# Side-chain substitutions in a nanobody directed at a bacterial DUF1330 protein

A binder must strip water from the surface it covers. Nonpolar groups benefit from this if they fit closely, whereas polar and charged groups need new partners. The site considered here, on a bacterial DUF1330 domain-containing protein, poses both problems, mixing aliphatic, polar and charged residues across helix, strand and loop. All structures are models, and every statement about binding is a prediction drawn from them rather than a measurement.

Target sequence: MAVYLIADVKVTDDAWISDYATNVHDIVHNHGGKYLSRSGNITTIEGEELGTTLLALLEFPSAEAVQAFVNDPAYAKYRQARQAGSISRFHIIDDTDAAGTIPYLPKG

Starting nanobody (VHH) sequence: DVQLQESGGGLVQAGGSLRLSCAASGSIFRLFGVGWWRQAPGKEREFVARIAVENKIELADSVKGRFTISIDSAENTLALQMNRLKPEDTAVYYCFALYLSEYWGQGTQVTVSS

Computed backbone of the complex, before any changes:
């Protein structure tokens, strides 16, 4: 069972990025999470462009693990710096199929 | 991995002009904080100019009114137009870019003779 964190980060001030990028992945790992992607190589194939700078896709073992990461005191200064220097949209989705027709996913 | 390569340095008399270019191996539009820093002999590297996020242009006080920074999207290059050059502008000029890490070119020498 997995939970995916989708992070859409539109950078408005870049002073925080290098320190964040260098250090935060270890904190994610300490909570059982891992980056599947962290990229600005965004190609719009259909529909309106996202108008963002970076997308990250992370996998965690549970929603509780995501909450523990977000509230970790070691992350606090990085979270605050990102929030001050970006327009961020963080969302969680589970690993289910709402239609129940994909054989390798549980129905949700 | 981003690779940056400067060109356009050289020797010029005081009051003259020079145009530096920086080529990037990937799309320059993907990078943030693209700009120029310089280092004179025996001194620390200092900020010159950059194009920050949302296309905000930032210039060091010492070059305002004399230097102009721009991106040529067709050639995927960053340019620094340097006018009314002074001997104090003599330095190695480095192209700089930010993505998730800081990237630096190898530098190009600018020498301004009096």
């Amino acid at each position: 069972m997995a939970v995916y964190l989708i992070a859409d980060v539109k950078v408005t001030d870049d002073a925080w990025i290098s320190d964040y990028a260098t250090n935060v992945h270890d904190i994610v790992h300490n909570h059982g999470g891992k980056y599947l992607s962290r990229s600005g190589n965004i190609t719009t194939i259909e529909g309106e462009e996202l108008g963002t700078t970076l997308l990250a896709l992370l996998e965690f073992p549970s929603a509780e693990a995501v909450q523990a990461f977000v509230n970790d005191p070691a992350y606090a200064k990085y979270r605050q710096a990102r929030q001050a220097g970006s327009i961020s949209r963080f969302h969680i989705i589970d690993d289910t199929d709402a239609a129940g027709t994909i054989p390798y996913l549980p129905k949700g | 991995d981003v690779q940056l390569q400067e060109s356009g340095g050289g020797l010029v008399q005081a009051g003259g002009s020079l145009r530096l270019s920086c080529a990037a191996s990937g799309s320059i539009f993907r990078l943030f904080g693209v700009g120029w820093w310089r280092q004179a002999p025996g001194k620390e590297r200092e900020f010159v100019a950059r194009i920050a996020v949302e296309n905000k242009i930032e210039l060091a006080d010492s070059v305002k009114g004399r230097f102009t920074i721009s991106i040529d999207s067709a050639e995927n290059t960053l340019a620094l137009q340097m006018n009314r050059l002074k001997p104090e502008d003599t330095a190695v000029y480095y192209c700089f870019a930010l993505y998730l890490s800081e990237y630096w070119g190898q530098g190009t020498q600018v020498t301004v003779s009096s």

Residues are numbered sequentially along each chain, without an antibody numbering scheme. Each trial makes substitutions in the best design so far and is judged against it. The starting nanobody has no reliably modelled binding position.

## Trial 1: F32I

F32I, in CDR1, is predicted to strengthen binding. The nanobody now takes up a defined position, with its I32 against target I17, T53 and L54. A compact, branched side chain probably fits this largely nonpolar patch better than a flat ring. The substitution is carried forward.

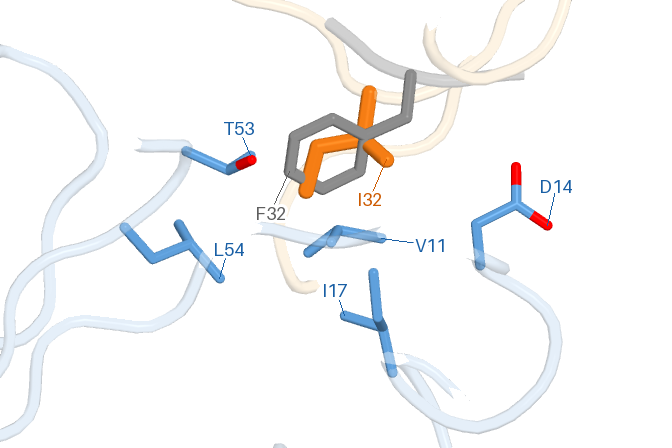
F32I near target I17, T53 and L54, with the old side chain gray, the new one orange and target residues blue. Each close-up shows one of several predicted models, with close polar atoms joined by dashes; the text goes by what most predictions agree on, which may be fewer bonds.

## Trial 2: L100G

L100G, in CDR3, is strongly disfavored by the calculation. Leucine lies against target R38 and L54, and with glycine no dependable complex emerges. Removing the side chain presumably costs nonpolar contact and loosens the loop.

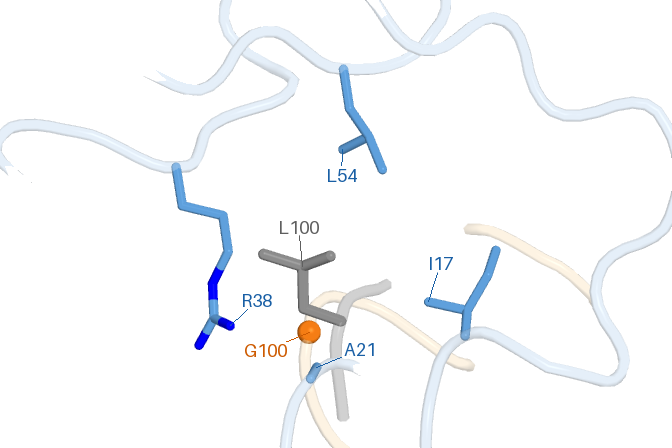
L100G laid onto the earlier design's pose, near target R38 and L54.

## Trial 3: R50Y

R50Y, in CDR2, is predicted to destabilize the complex severely. Arginine forms a salt bridge with target D14, which a neutral tyrosine cannot reproduce. The variant's placement becomes uncertain, suggesting that the charge pair helps anchor the nanobody.

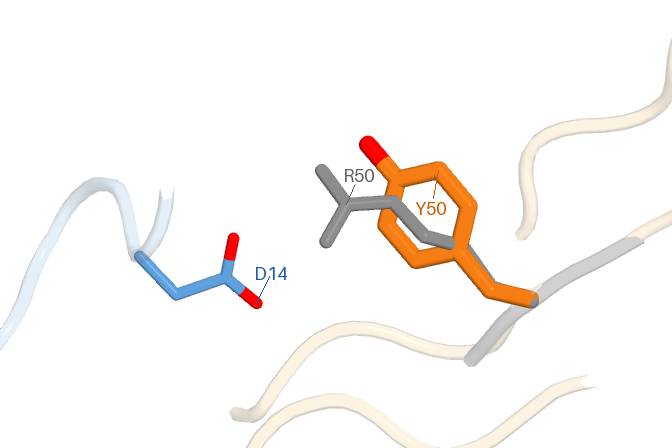
R50Y laid onto the earlier design's pose, beside target D14.

## Trial 4: I32Y

I32Y is expected to hurt considerably. Isoleucine's contacts with target I17, T53 and L54 give way to an unresolved binding mode. Tyrosine brings back a ring like that of the original phenylalanine, and probably the same mismatch in shape.

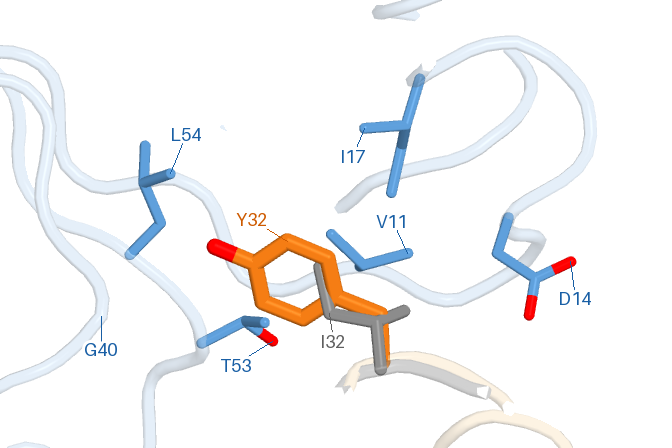
I32Y among target V11, I17, T53 and L54.

## Trial 5: I32H

With I32H, binding is predicted to weaken sharply. Histidine is smaller than tyrosine, yet it also leaves the nanobody without a convincing position. Its flat, polar ring seems a poor replacement for an aliphatic group against target I17 and L54.

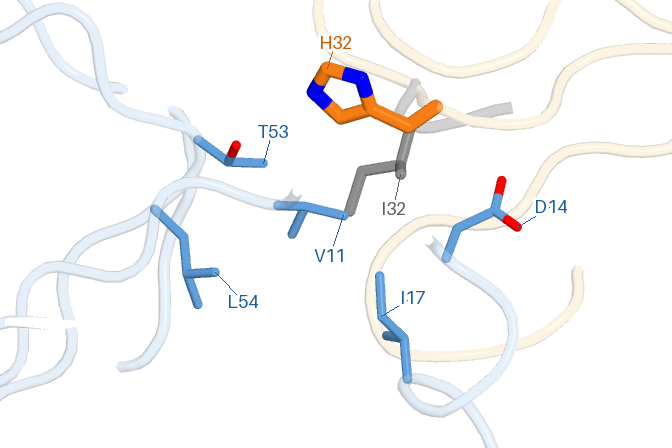
I32H near target I17, T53 and L54.

## Trial 6: L98A+L100F

The calculation strongly disfavors L98A+L100F. These CDR3 leucines rest against target D14 (binder L98) and target R38 and L54 (binder L100). Shrinking one and enlarging the other leaves no trustworthy pose, and this trial cannot apportion the loss.

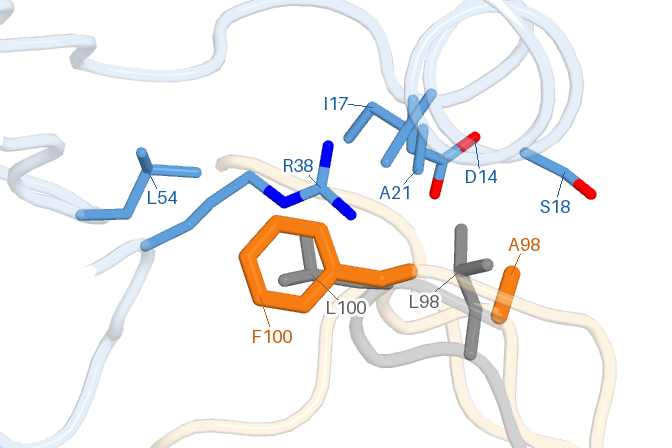
L98A+L100F near target D14, R38 and L54.

## Trial 7: Y99H

Y99H, in CDR3, is predicted to weaken binding greatly. Tyrosine lies against target G40 and hydrogen-bonds to its backbone, which is accessible because glycine has no side chain. Histidine may be too short to do the same, and the variant cannot be placed reliably.

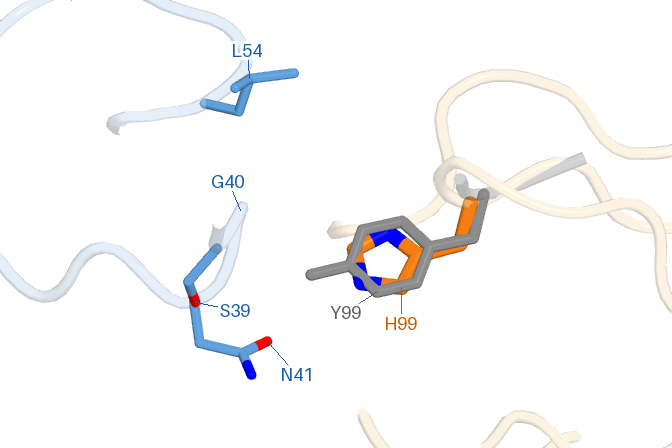
Y99H beside target S39, G40 and N41.

## Trial 8: L98A

L98A alone is expected to hurt badly. Leucine's contact with target D14 disappears along with any well-defined complex, probably because a methyl group cannot fill the space. This substitution would suffice to explain trial 6, so the effect of L100F remains unknown.

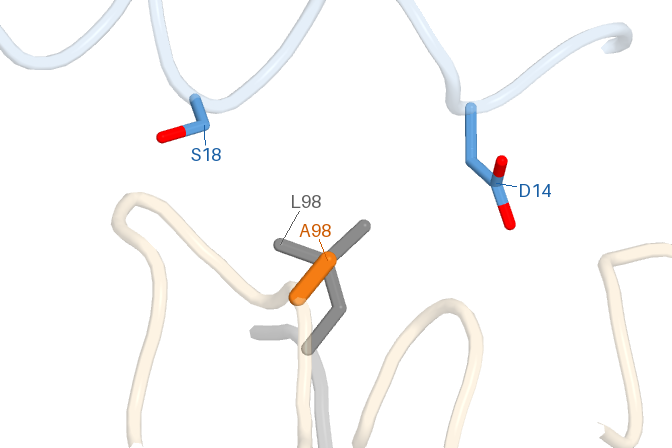
L98A near target D14 and S18.

## Trial 9: R30K+L100Y

R30K+L100Y is predicted to destabilize the complex markedly, leaving its arrangement undetermined. Binder R30, in CDR1, only grazes target N41, while binder L100 sits against target R38 and L54. The bulky tyrosine is the likelier cause, although this trial alone cannot establish that.

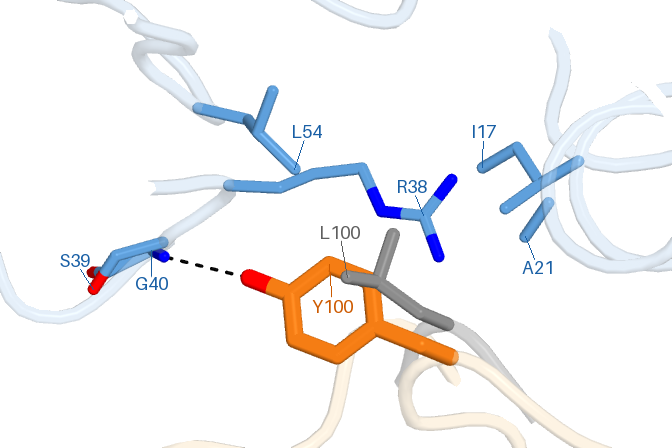
L100Y near target R38, G40 and L54.

## Trial 10: L98I

L98I leaves predicted binding essentially unchanged. Isoleucine keeps leucine's contact with target D14, suggesting that either branched isomer supplies enough bulk. Elsewhere, binder R30 gains a hydrogen bond to target N41, without evident net benefit. The best design so far retains leucine.

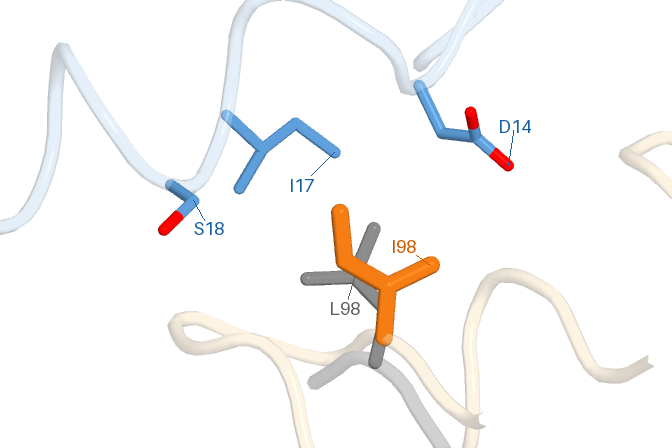
L98I near target D14, I17 and S18.

## Trial 11: I32F+E54G

I32F+E54G is disfavored by the calculation, and the pose becomes doubtful. Isoleucine's fit against target I17, T53 and L54 is given up, as is the marginal contact of binder E54, in CDR2, with target K10. Undoing trial 1 could explain the outcome, so glycine's contribution is unclear.

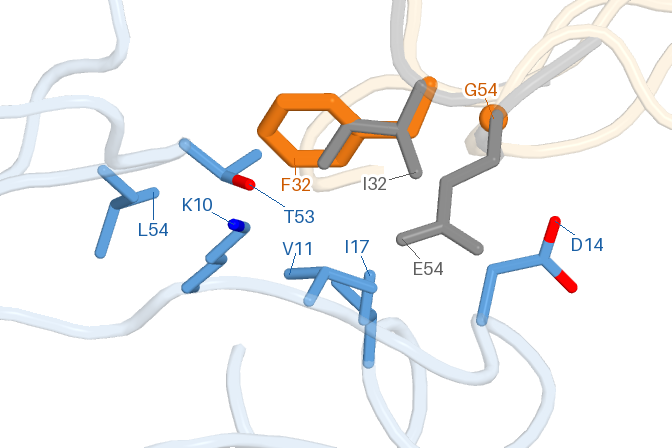
I32F+E54G near target K10, I17, T53 and L54.

## Trial 12: G33D

G33D, in CDR1, is predicted to weaken binding drastically. Glycine just reaches target D14, whereas the aspartate variant finds no credible position. Placing one carboxylate near another probably causes repulsion, and may also cause crowding.

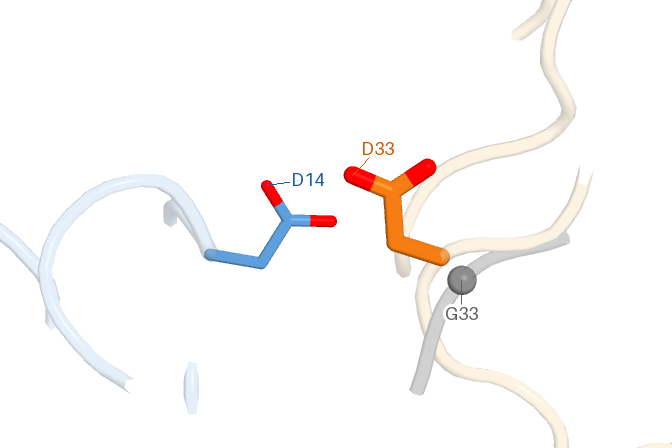
G33D laid onto the earlier design's pose, beside target D14.

## Trial 13: R30K

The calculation is about neutral toward R30K. Lysine brushes target N41 as arginine does, although binder I32 loses its contact with target L54. This tolerance points to L100Y as the damaging substitution in trial 9. Arginine is retained.

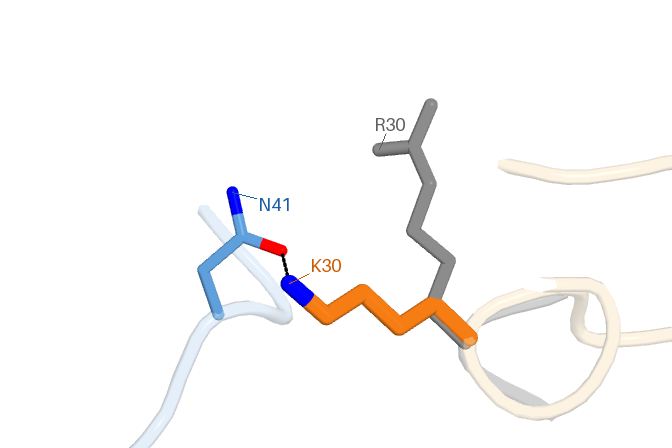
R30K beside target N41.

## Trial 14: R50L+L100T

R50L+L100T is expected to hurt substantially. Leucine cannot form arginine's salt bridge with target D14, and threonine offers target R38 and L54 a shorter, more polar side chain. Either could account for the lack of a settled pose.

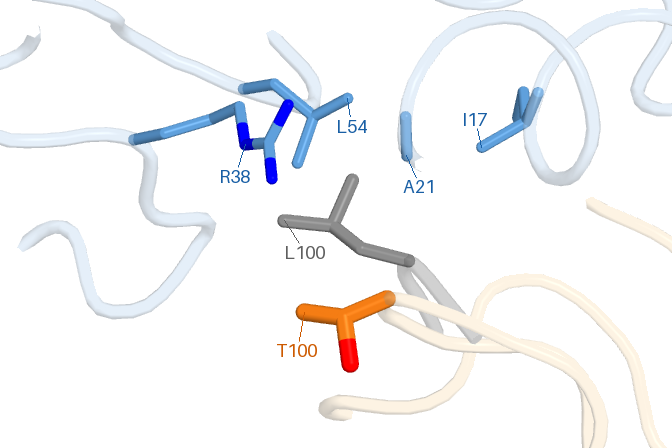
L100T laid onto the earlier design's pose, near target R38 and L54.

## Trial 15: I32F+L100M

For I32F+L100M, the complex is predicted to be greatly destabilized, with no clear binding mode. Both replaced residues touch target L54, so that surface loses its branched partners together. Since phenylalanine is already disfavored at position 32, little can be inferred about the methionine.

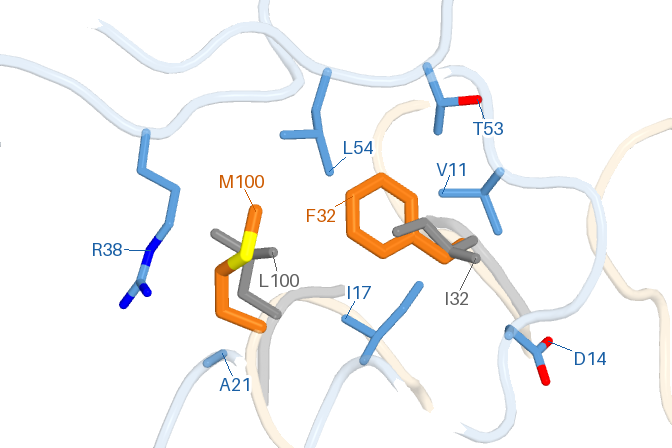
I32F+L100M near target I17, R38, T53 and L54.

## Trial 16: R50K+E102K

R50K+E102K is favored by the calculation. Binder K50 preserves the salt bridge with target D14, and K102, in CDR3, lies against target S18 as glutamate does. The contacts do not explain the gain, though added positive charge may suit the surroundings of target D14. Neither substitution is isolated, and both are carried forward.

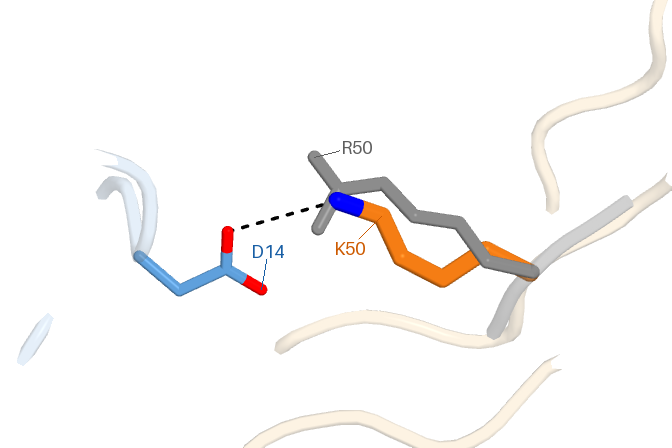
R50K beside target D14.

## Trial 17: G33A

G33A is predicted to stabilize the complex. Like glycine, alanine makes only fleeting contact with target D14, so no new interaction accounts for the result. A methyl group may steady CDR1 or fill a small gap without aspartate's charge. Alanine joins the best design so far.

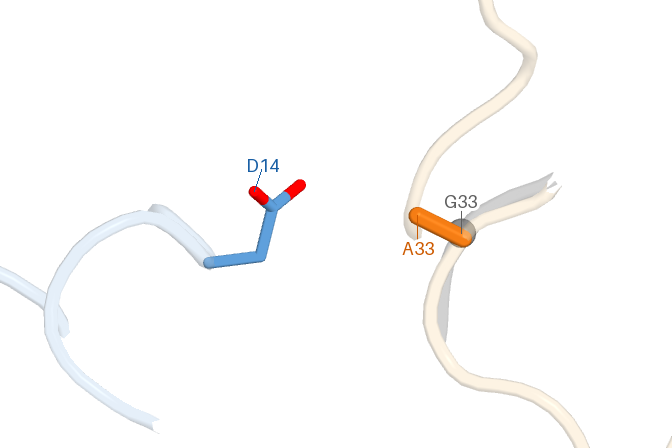
G33A beside target D14.

## Trial 18: L98M

L98M is expected to hurt. Where leucine sits firmly against target D14, methionine only skims target D14 and S18. A flexible, unbranched chain apparently fills this space less well than leucine or isoleucine.

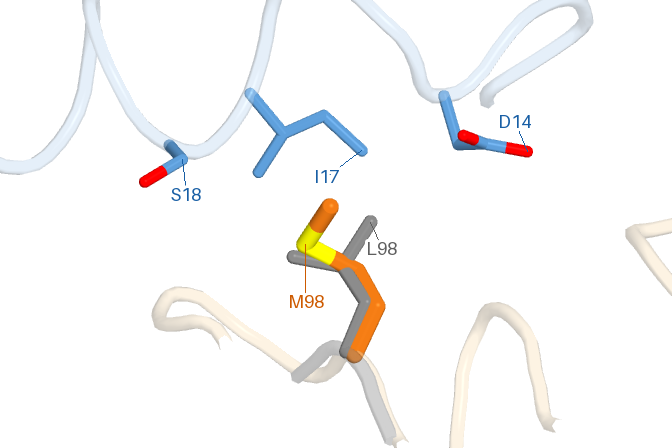
L98M near target D14 and S18.

## Trial 19: K50L

K50L is predicted to weaken binding severely. The salt bridge with target D14 is lost, and the nanobody's position is again uncertain. Together with R50Y, this single substitution suggests that position 50 needs a positive charge.

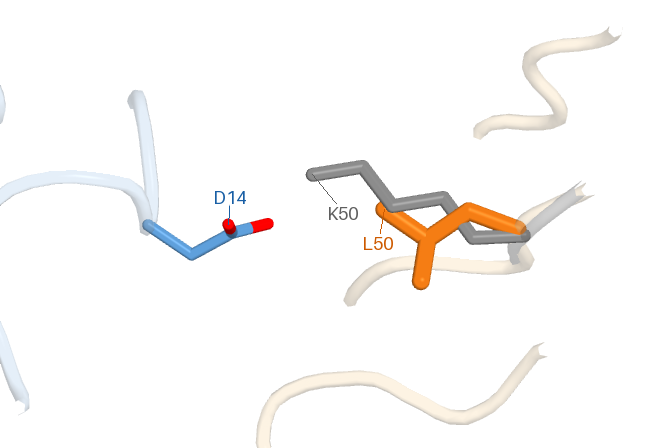
K50L laid onto the earlier design's pose, beside target D14.

## The resulting design

The best design overall is that of trial 17, carrying F32I+G33A+R50K+E102K. The calculation favors it far above the starting nanobody, although its interface is modelled with only moderate confidence.

Final sequence: DVQLQESGGGLVQAGGSLRLSCAASGSIFRLIAVGWWRQAPGKEREFVAKIAVENKIELADSVKGRFTISIDSAENTLALQMNRLKPEDTAVYYCFALYLSKYWGQGTQVTVSS

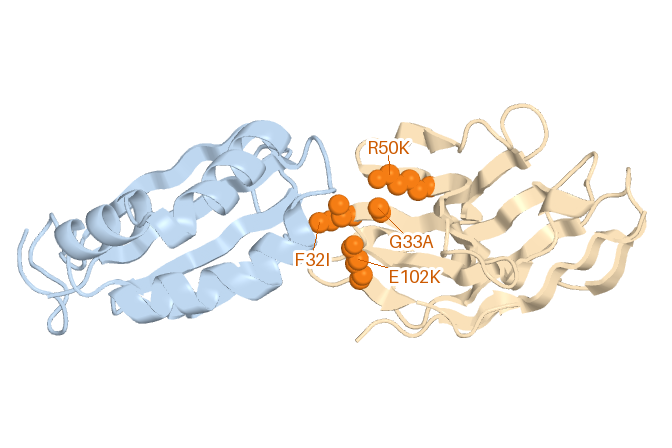
The final complex, with the target pale blue, the binder pale orange and side chains that differ from the start as orange spheres.

## What the target asks of a binder

The predictions favor branched aliphatic side chains on the nonpolar surface around target L54. Binder I32 covers target V11, I17, T53 and L54 in the final model, and rings are disfavored in its place. Binder L100 meets target R38 and L54. Glycine there is strongly disfavored and tyrosine probably so, while other replacements appear only in combinations that leave their effects unclear.

Around target D14, the predictions favor lysine or arginine at binder position 50, leucine or isoleucine at 98, and alanine at 33. The substitutions to avoid are those that remove the charge at 50, put alanine or methionine at 98, or bring an acid to 33. Against target G40, tyrosine is preferred to histidine at binder position 99, probably for its reach to the backbone.

The remaining contacts are less well tested. In the final model, binder V53 lies against target V11 and T12, binder E54 forms a salt bridge with target K10, and binder K102, favored only in company with K50, rests on target S18. Binder position 30 accepts either arginine or lysine. Overall, the predictions favor compact, branched nonpolar side chains, a tyrosine at target G40 and a positive partner for target D14.